Side-chain changes in a nanobody against a Mucilaginibacter protein

The target was a gamma-glutamylcyclotransferase AIG2-like domain-containing protein from Mucilaginibacter.

Target sequence: MEYIFVYGTLLKTFNAGVMRSVQEYLHFEGKGSILGQLYDLGQYPGLVEVASATDTITGEVYRTNNAQAVFAVLDEYEGDEYNRVVKTVKLGNQKEINCWVYVFIQELHPSHIKIINGDYLAYIRDKVNESNY

Starting nanobody, numbered sequentially rather than by an antibody scheme: QVQLQESGGGLVQAGGSLRLSCAASGSISGIVLVGWYRQAPGKLRELVAAIRRGGSIKYADSVKGRFTISRDNAKNTVYLQMNSLKAEDTAVYYCNAREKNFYGLTDYWGQGTQVTVSS

Structure prediction before any mutation:
């Protein structure tokens, strides 16, 4: 039984086709948070590991009994800009669980924008509203 | 929308060289992979070479050591340097760009450029 933490384009509200393709192997466990910094990389976000992070990133935890099938799909979707690693995630009930997470492993670029509250959904909502002006 | 413009095809003698270019324009910030496919008459379209946004490169076995894929991010252009060309390299070469989005991975294709290798 493996756990997966997602924080960007794979969040439930986006209804991503790659998540739908493996949905029979996924069970939503709840919202969670993880230590790290979140950046807007253009069309998708990246979680960056930092040694002494106090910043948190909000996201969703899924459980799977077929990690091999799920990771075959998700590893291809995420590509070579990310590495899949195990990290501690805090659930809403303050319990901690080890989850697989896709962390951004490329060098940050000046065009990458830090998402200060670590909340990709809120960030995208505000970004869309600004582009409408 | 992503538009892909191939160039550099043509007729070349066996043992010669050509350089293909694929210039990308439009909404390109979501493109995570650019590659070259080829299709000879009566055959299926096959991967030749691809470069991922993070820099990893893949080649078909039939072209390793002869073909080199590279990119110029300032020009949004990917190149395929084709050396030691053989008759079996004759095909239409297509540029492919893959976009990461909510629906998964979306592929865009150029119109193709003919490469003909004569003996």
């Amino acid at each position: 039984m493996e756990y997966i933490f997602v924080y960007g384009t794979l969040l439930k509200t986006f209804n991503a086709g790659v998540m739908r393709s493996v949905q029979e192997y996924l069970h939503f466990e709840g919202k969670g948070s993880i230590l790290g910094q979140l950046y807007d990389l253009g069309q998708y976000p990246g979680l960056v590991e930092v040694a002494s992070a106090t910043d948190t990133i909000t996201g969703e935890v899924y459980r799977t009994n077929n990690a091999q099938a799920v990771f075959a799909v998700l590893d291809e979707y995420e590509g070579d800009e990310y590495n899949r690693v195990v990290k501690t995630v805090k659930l809403g009930n303050q319990k901690e669980i080890n989850c697989w997470v896709y962390v951004f492993i490329q060098e940050l670029h000046p065009s990458h924008i830090k998402i200060i509250n670590g909340d990709y959904l809120a960030y995208i909502r505000d970004k869309v509203n600004e582009s409408n002006y | 929308q992503v538009q892909l413009q191939e160039s550099g095809g043509g007729l070349v003698q066996a043992g010669g060289s050509l350089r293909l270019s694929c210039a990308a324009s439009g909404s390109i910030s979501g493109i995570v992979l650019v590659g070259w496919y080829r299709q000879a008459p009566g055959k299926l379209r096959e991967l030749v070479a691809a470069i991922r946004r993070g820099g990893s490169i893949k080649y078909a076995d039939s072209v390793k050591g002869r073909f080199t894929i590279s990119r110029d991010n300032a020009k949004n252009t990917v190149y395929l340097q084709m050396n030691s060309l053989k008759a079996e390299d004759t095909a239409v070469y297509y540029c492919n760009a893959r976009e990461k989005n909510f629906y998964g991975l979306t592929d865009y294709w150029g119109q193709g450029t003919q490469v003909t290798v004569s003996s």

All structures and binding effects described here are computed estimates, and none was measured.

Variant 1. With p.Arg52Phe, p.Gly54His and p.Leu105Asn, the nanobody was predicted to bind much more weakly than its parent, the starting sequence. In CDR2, Arg52 had formed a salt bridge with target Glu76, and the Gly54 backbone had hydrogen-bonded to target Asp80. In CDR3, Leu105 had rested against target Tyr77. The variant could not be placed reliably on the target, and the loss could not be assigned to any one change.

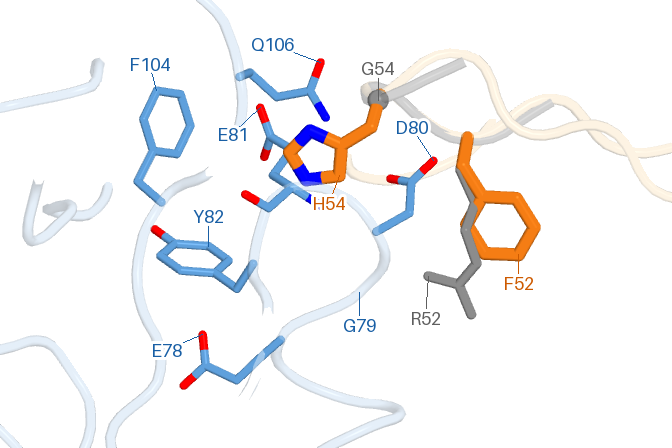
Changes p.Arg52Phe and p.Gly54His overlaid on the parent's pose near target Asp80 and Glu81, with old side chains gray, new ones orange and target residues blue. Dashes in these pictures mark polar contacts in a single prediction; the description keeps to bonds found in a majority of the models.

Variant 2. The change p.Lys100Gln made the modelled interaction far weaker. Lys100, in CDR3, had lain against target Tyr44 and Tyr77 while forming a salt bridge with target Glu78. Glutamine can donate hydrogen bonds but is shorter and uncharged. No dependable binding geometry emerged, suggesting that a merely polar side chain was not enough here.

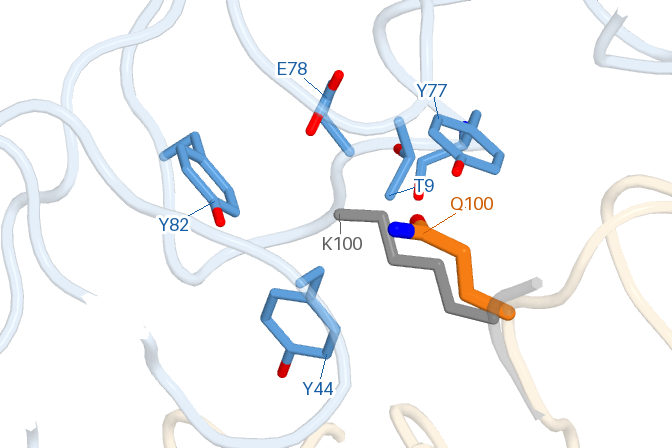
Change p.Lys100Gln overlaid on the parent's pose, with target Tyr44, Tyr77 and Glu78.

Variant 3. After p.Tyr103Met, predicted binding was essentially unchanged. Tyr103, in CDR3, had only grazed target Gly17, and methionine made similarly faint contact with target Phe14 and Ala16. Neither side chain seemed to contribute much, and the parent sequence was kept.

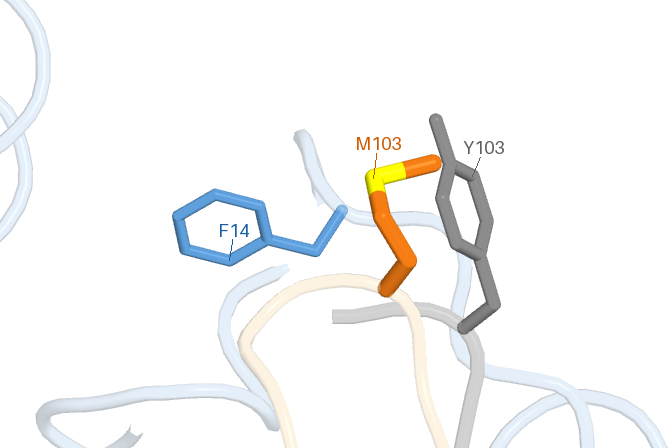
Change p.Tyr103Met near target Phe14, with the parent overlaid on the variant's pose.

Variant 4. Combining p.Arg53Lys, p.Lys100Glu and p.Leu105Phe gave a nanobody predicted to bind far worse. Arg53, in CDR2, had hydrogen-bonded to target Tyr44 and formed a salt bridge with target Glu81. The binder's Lys100 had paired with target Glu78, and its Leu105 had touched target Tyr77. The new contacts were unknown because the placement was uncertain. Repulsion between binder Glu100 and target Glu78 was a plausible cause, although the other changes may have contributed.

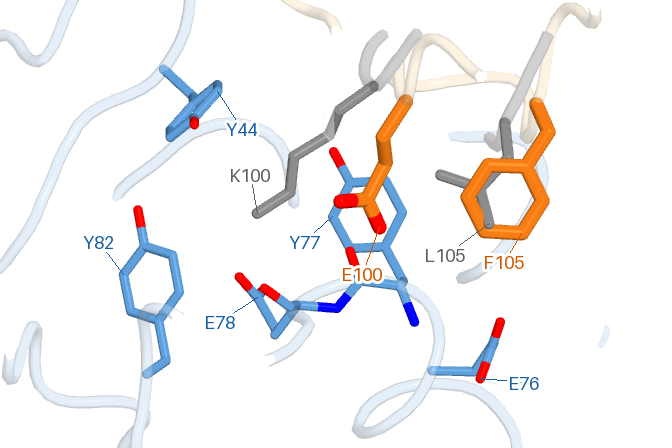
Changes p.Lys100Glu and p.Leu105Phe overlaid on the parent's pose, with target Tyr44, Tyr77 and Glu78.

Variant 5. With p.Lys100Ile, the modelled interaction again became much weaker. Isoleucine offered a hydrophobic surface to target Tyr44 and Tyr77 but no charge for target Glu78, and no trustworthy complex resulted. Together with the glutamine and glutamate variants, this suggested that the site needed lysine's combination of a slender hydrocarbon stem and a positive tip.

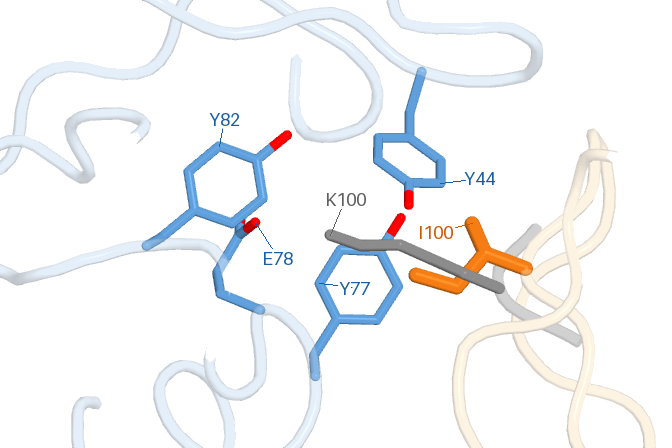
Change p.Lys100Ile overlaid on the parent's pose, among target Tyr44, Tyr77, Glu78 and Tyr82.

Variant 6. The nanobody carrying p.Phe102Ile was predicted to bind more tightly. Phe102, in CDR3, had leaned on target Thr9 and Phe14, whereas isoleucine met target Phe14 and Ile124. Elsewhere, binder Ser29 gained contact with target Gly42. The smaller, branched side chain may have fitted this hydrophobic patch better than a flat ring. This variant became the parent sequence.

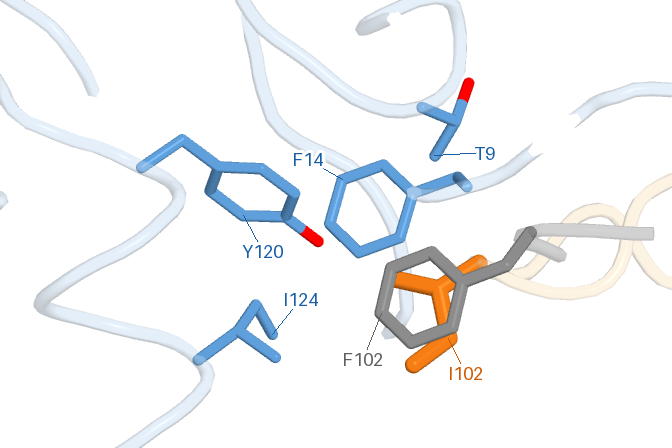
Change p.Phe102Ile near target Thr9, Phe14, Tyr120 and Ile124, with the earlier binder overlaid on the variant's pose.

Variant 7. Introducing p.Arg52Lys weakened the modelled interaction. Lysine kept the salt bridge with target Glu76 and the contact with target Asp80, but lacked the hydrogen bond that arginine made to the Glu76 backbone in this parent. Charge alone was apparently insufficient, perhaps because arginine reaches farther and offers more hydrogen-bond donors. Arg52 was retained.

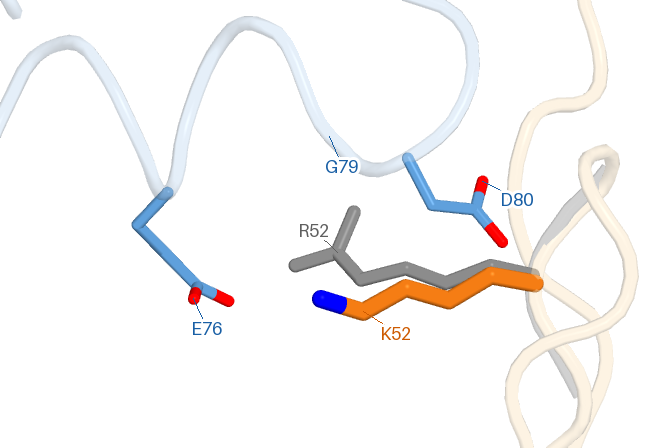
Change p.Arg52Lys beside target Glu76, Gly79 and Asp80.

Variant 8. The change p.Ser29Thr left predicted binding about where it had been. Ser29, in CDR1, had sat against target Gly42, while threonine only brushed the target loop from Leu41 to Tyr44. The added methyl group brought no evident benefit on its own, and the change was not kept.

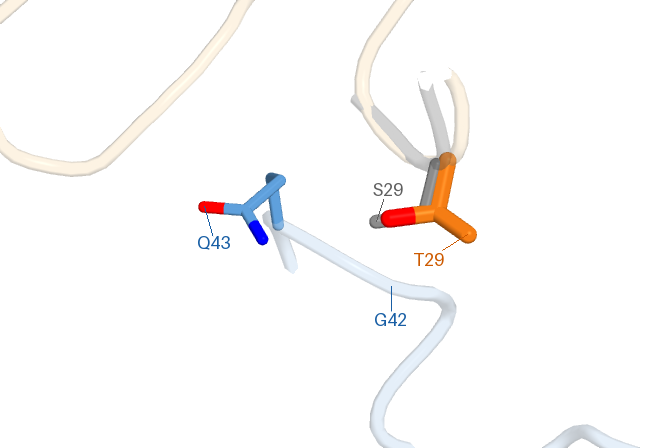
Change p.Ser29Thr beside target Gly42 and Gln43.

Variant 9. With p.Ile28Thr, the nanobody was predicted to bind about as well as the parent sequence. Neither side chain at this CDR1 position made a consistent contact with the target, which probably explained why replacing a hydrophobic residue with a polar one mattered so little. Ile28 stayed.

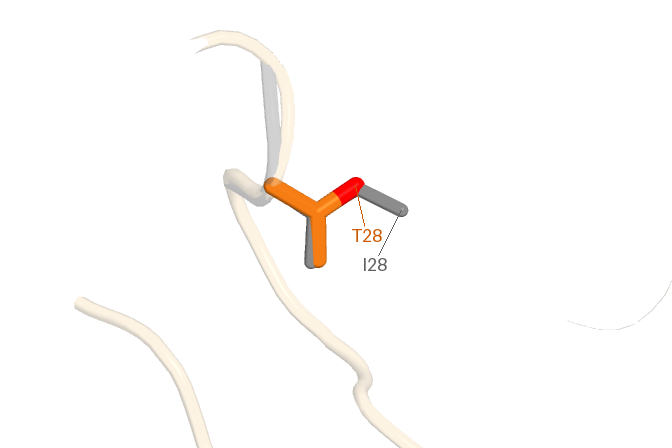
Change p.Ile28Thr, with no target residue near enough to be drawn.

Variant 10. Together, p.Leu33Thr, p.Arg52Tyr and p.Ile102Ala were predicted to make binding worse. Binder position 33 had no stable target contact before or after. Tyr52 still lay against target Asp80 but lost both of arginine's links to target Glu76. Ala102 only skimmed target Thr9, Phe14 and Ala16, and binder Ser29 lost contact with target Gly42. New interactions did appear: binder Arg98 formed a salt bridge with target Glu76, and the backbones of binder Asn101 and Tyr103 hydrogen-bonded to target Tyr77 and Gly17, respectively. These apparently did not offset the losses, and the parent sequence was kept.

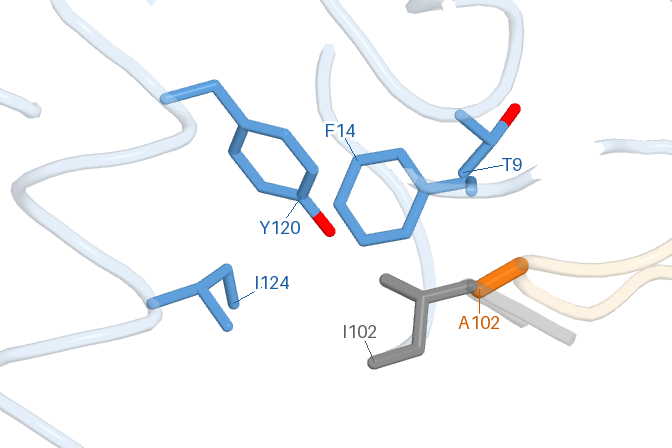
Change p.Ile102Ala near target Thr9, Phe14, Tyr120 and Ile124.

Variant 11. The set p.Val32Tyr, p.Gly55Asn and p.Asn101Glu made the modelled interaction far weaker. Val32, in CDR1, had contacted target Tyr44, the binder's Gly55 backbone had hydrogen-bonded to target Asp80, and Asn101, in CDR3, had lightly touched target Thr9, Gln43 and Tyr77. The variant had no reliable placement. Crowding by the tyrosine, a disturbed CDR2 turn or extra negative charge near an acidic surface could each have been responsible.

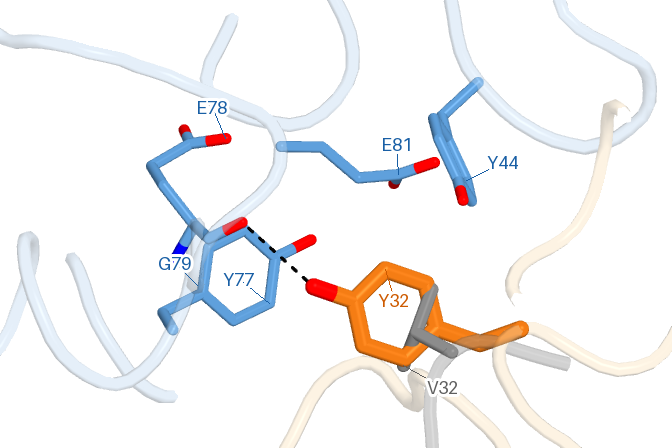
Change p.Val32Tyr with target Tyr44, Tyr77, Glu78, Gly79 and Glu81.

Variant 12. A nanobody with p.Gly54Lys was predicted to bind much more weakly. Gly54 had held target Asp80 through its backbone, and the variant yielded no credible complex, even though lysine might seem a good partner for an aspartate. Since the histidine-containing variant had also fared badly, this turn probably needed glycine's small size or its unusual backbone freedom.

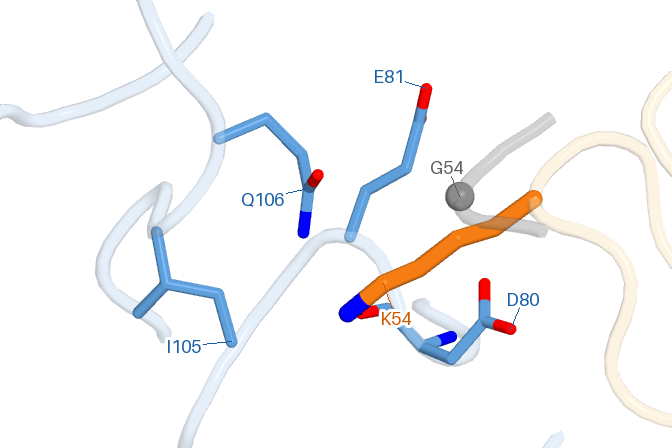
Change p.Gly54Lys near target Asp80, Glu81, Ile105 and Gln106.

Variant 13. Predicted binding became far worse with p.Asn101Ile. Asparagine had made only glancing contacts with target Thr9, Gln43 and Tyr77. Isoleucine kept those with Thr9 and Tyr77, while binder Ser29 lost its contact with target Gly42. Such small differences did not explain so large an effect, though a branched hydrophobic residue might have altered the shape of CDR3.

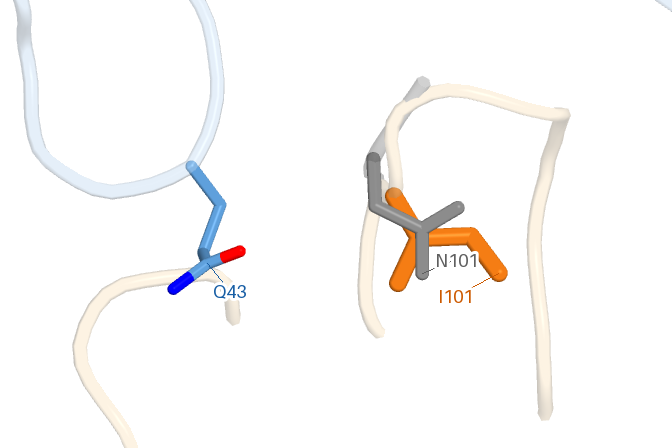
Change p.Asn101Ile near target Gln43.

Variant 14. With p.Ser29Thr, p.Val32Ile and p.Asn101Ser, the modelled interaction got stronger. Thr29 kept the contact with target Gly42 and added a hydrogen bond to target Gln43. Ile32, one carbon larger than valine, still rested on target Tyr44, and Ser101 made the same faint contacts as asparagine. Because p.Ser29Thr alone had been neutral, the gain presumably involved one or both of the other changes, but their shares could not be separated. All three were carried into the new parent sequence.

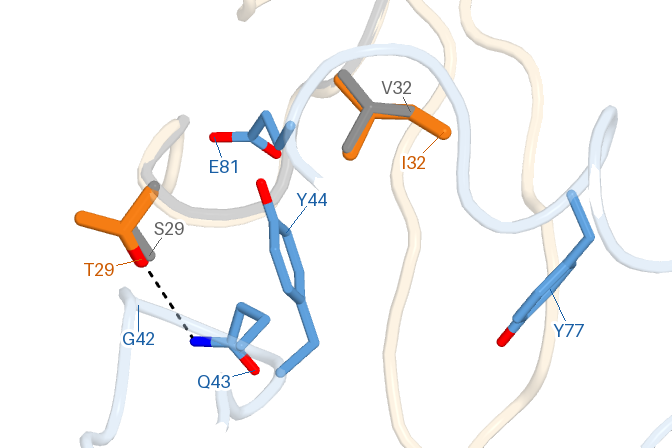
Changes p.Ser29Thr and p.Val32Ile with target Gly42, Gln43, Tyr44, Tyr77 and Glu81.

Variant 15. The change p.Leu33Ile made no appreciable difference to predicted binding. Neither side chain at this CDR1 position engaged the target consistently. Binder Arg52 gained a hydrogen bond to the target Glu76 backbone, while binder Arg53 lost its hydrogen bond to the target Leu41 backbone and its salt bridge with target Glu81. These shifts may have balanced out, and Leu33 was retained.

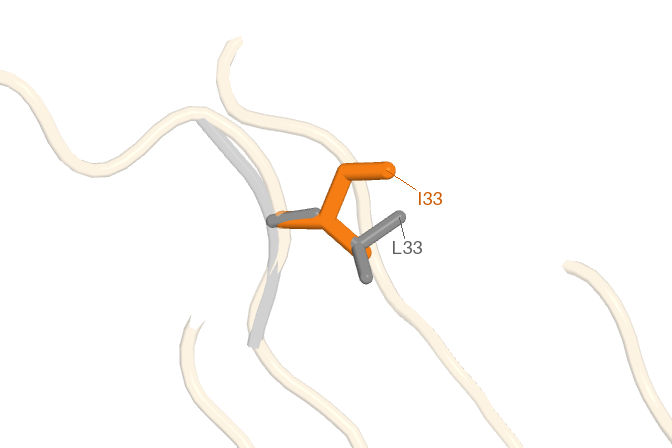
Change p.Leu33Ile, with no target residue within drawing range.

Variant 16. After p.Ser56Tyr, the nanobody was predicted to bind more weakly. Ser56, in CDR2, had hydrogen-bonded to target Asp80 through both backbone and side chain. Tyrosine still touched Asp80 but kept only the backbone bond, probably because its hydroxyl lay too far out. Binder Arg53 also lost its bond to the target Leu41 backbone, while binder Arg52 gained one to the target Glu76 backbone. The change was not kept.

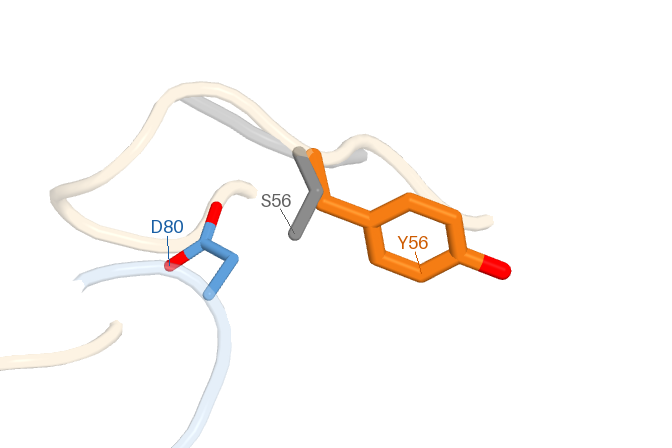
Change p.Ser56Tyr beside target Asp80.

The best design was variant 14, carrying p.Ser29Thr, p.Val32Ile, p.Asn101Ser and p.Phe102Ile. It was predicted to bind far better than the starting nanobody, with moderate confidence in the modelled interface.

Final sequence: QVQLQESGGGLVQAGGSLRLSCAASGSITGIILVGWYRQAPGKLRELVAAIRRGGSIKYADSVKGRFTISRDNAKNTVYLQMNSLKAEDTAVYYCNAREKSIYGLTDYWGQGTQVTVSS

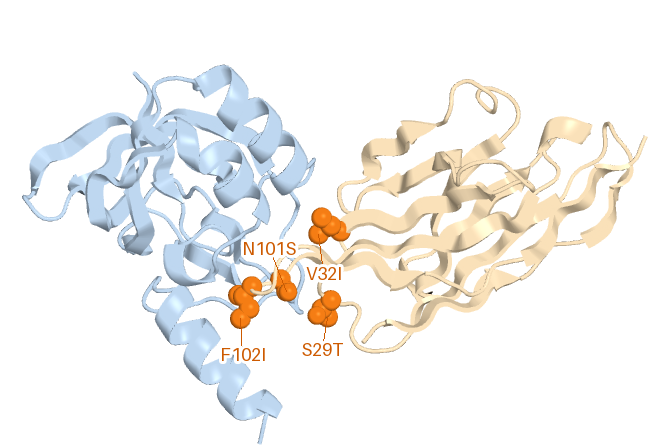
The final complex, with the target pale blue, the binder pale orange and side chains that differ from the start shown as orange spheres.

Overall, the predictions favored a binder that met the target's acidic residues with well-placed positive charges. Binder Lys100 paired with target Glu78 while lying against target Tyr44 and Tyr77, and no replacement tried was tolerated. At binder position 52, facing target Glu76, arginine was preferred to lysine. Binder Arg53 linked target Leu41, Tyr44 and Glu81, although it was never changed alone. Target Asp80 was best served by a compact turn, with backbone hydrogen bonds from binder Gly54, Gly55 and Ser56 and another from the serine hydroxyl.

Around these polar contacts, the predictions favored medium-sized aliphatic side chains, most clearly binder Ile102 against target Phe14, Tyr120 and Ile124. Binder Ile32 on target Tyr44, Leu105 on target Tyr77 and Thr29 beside target Gly42 and Gln43 completed the interface, though their separate value was less certain. Binder position 101 appeared to suit a small, neutral, polar residue, while positions 28, 33 and 103 were indifferent to the single changes tried. The predictions argued against removing the positive charge at binder position 100, replacing Arg52, enlarging Gly54 or Ser56, and putting isoleucine at position 101.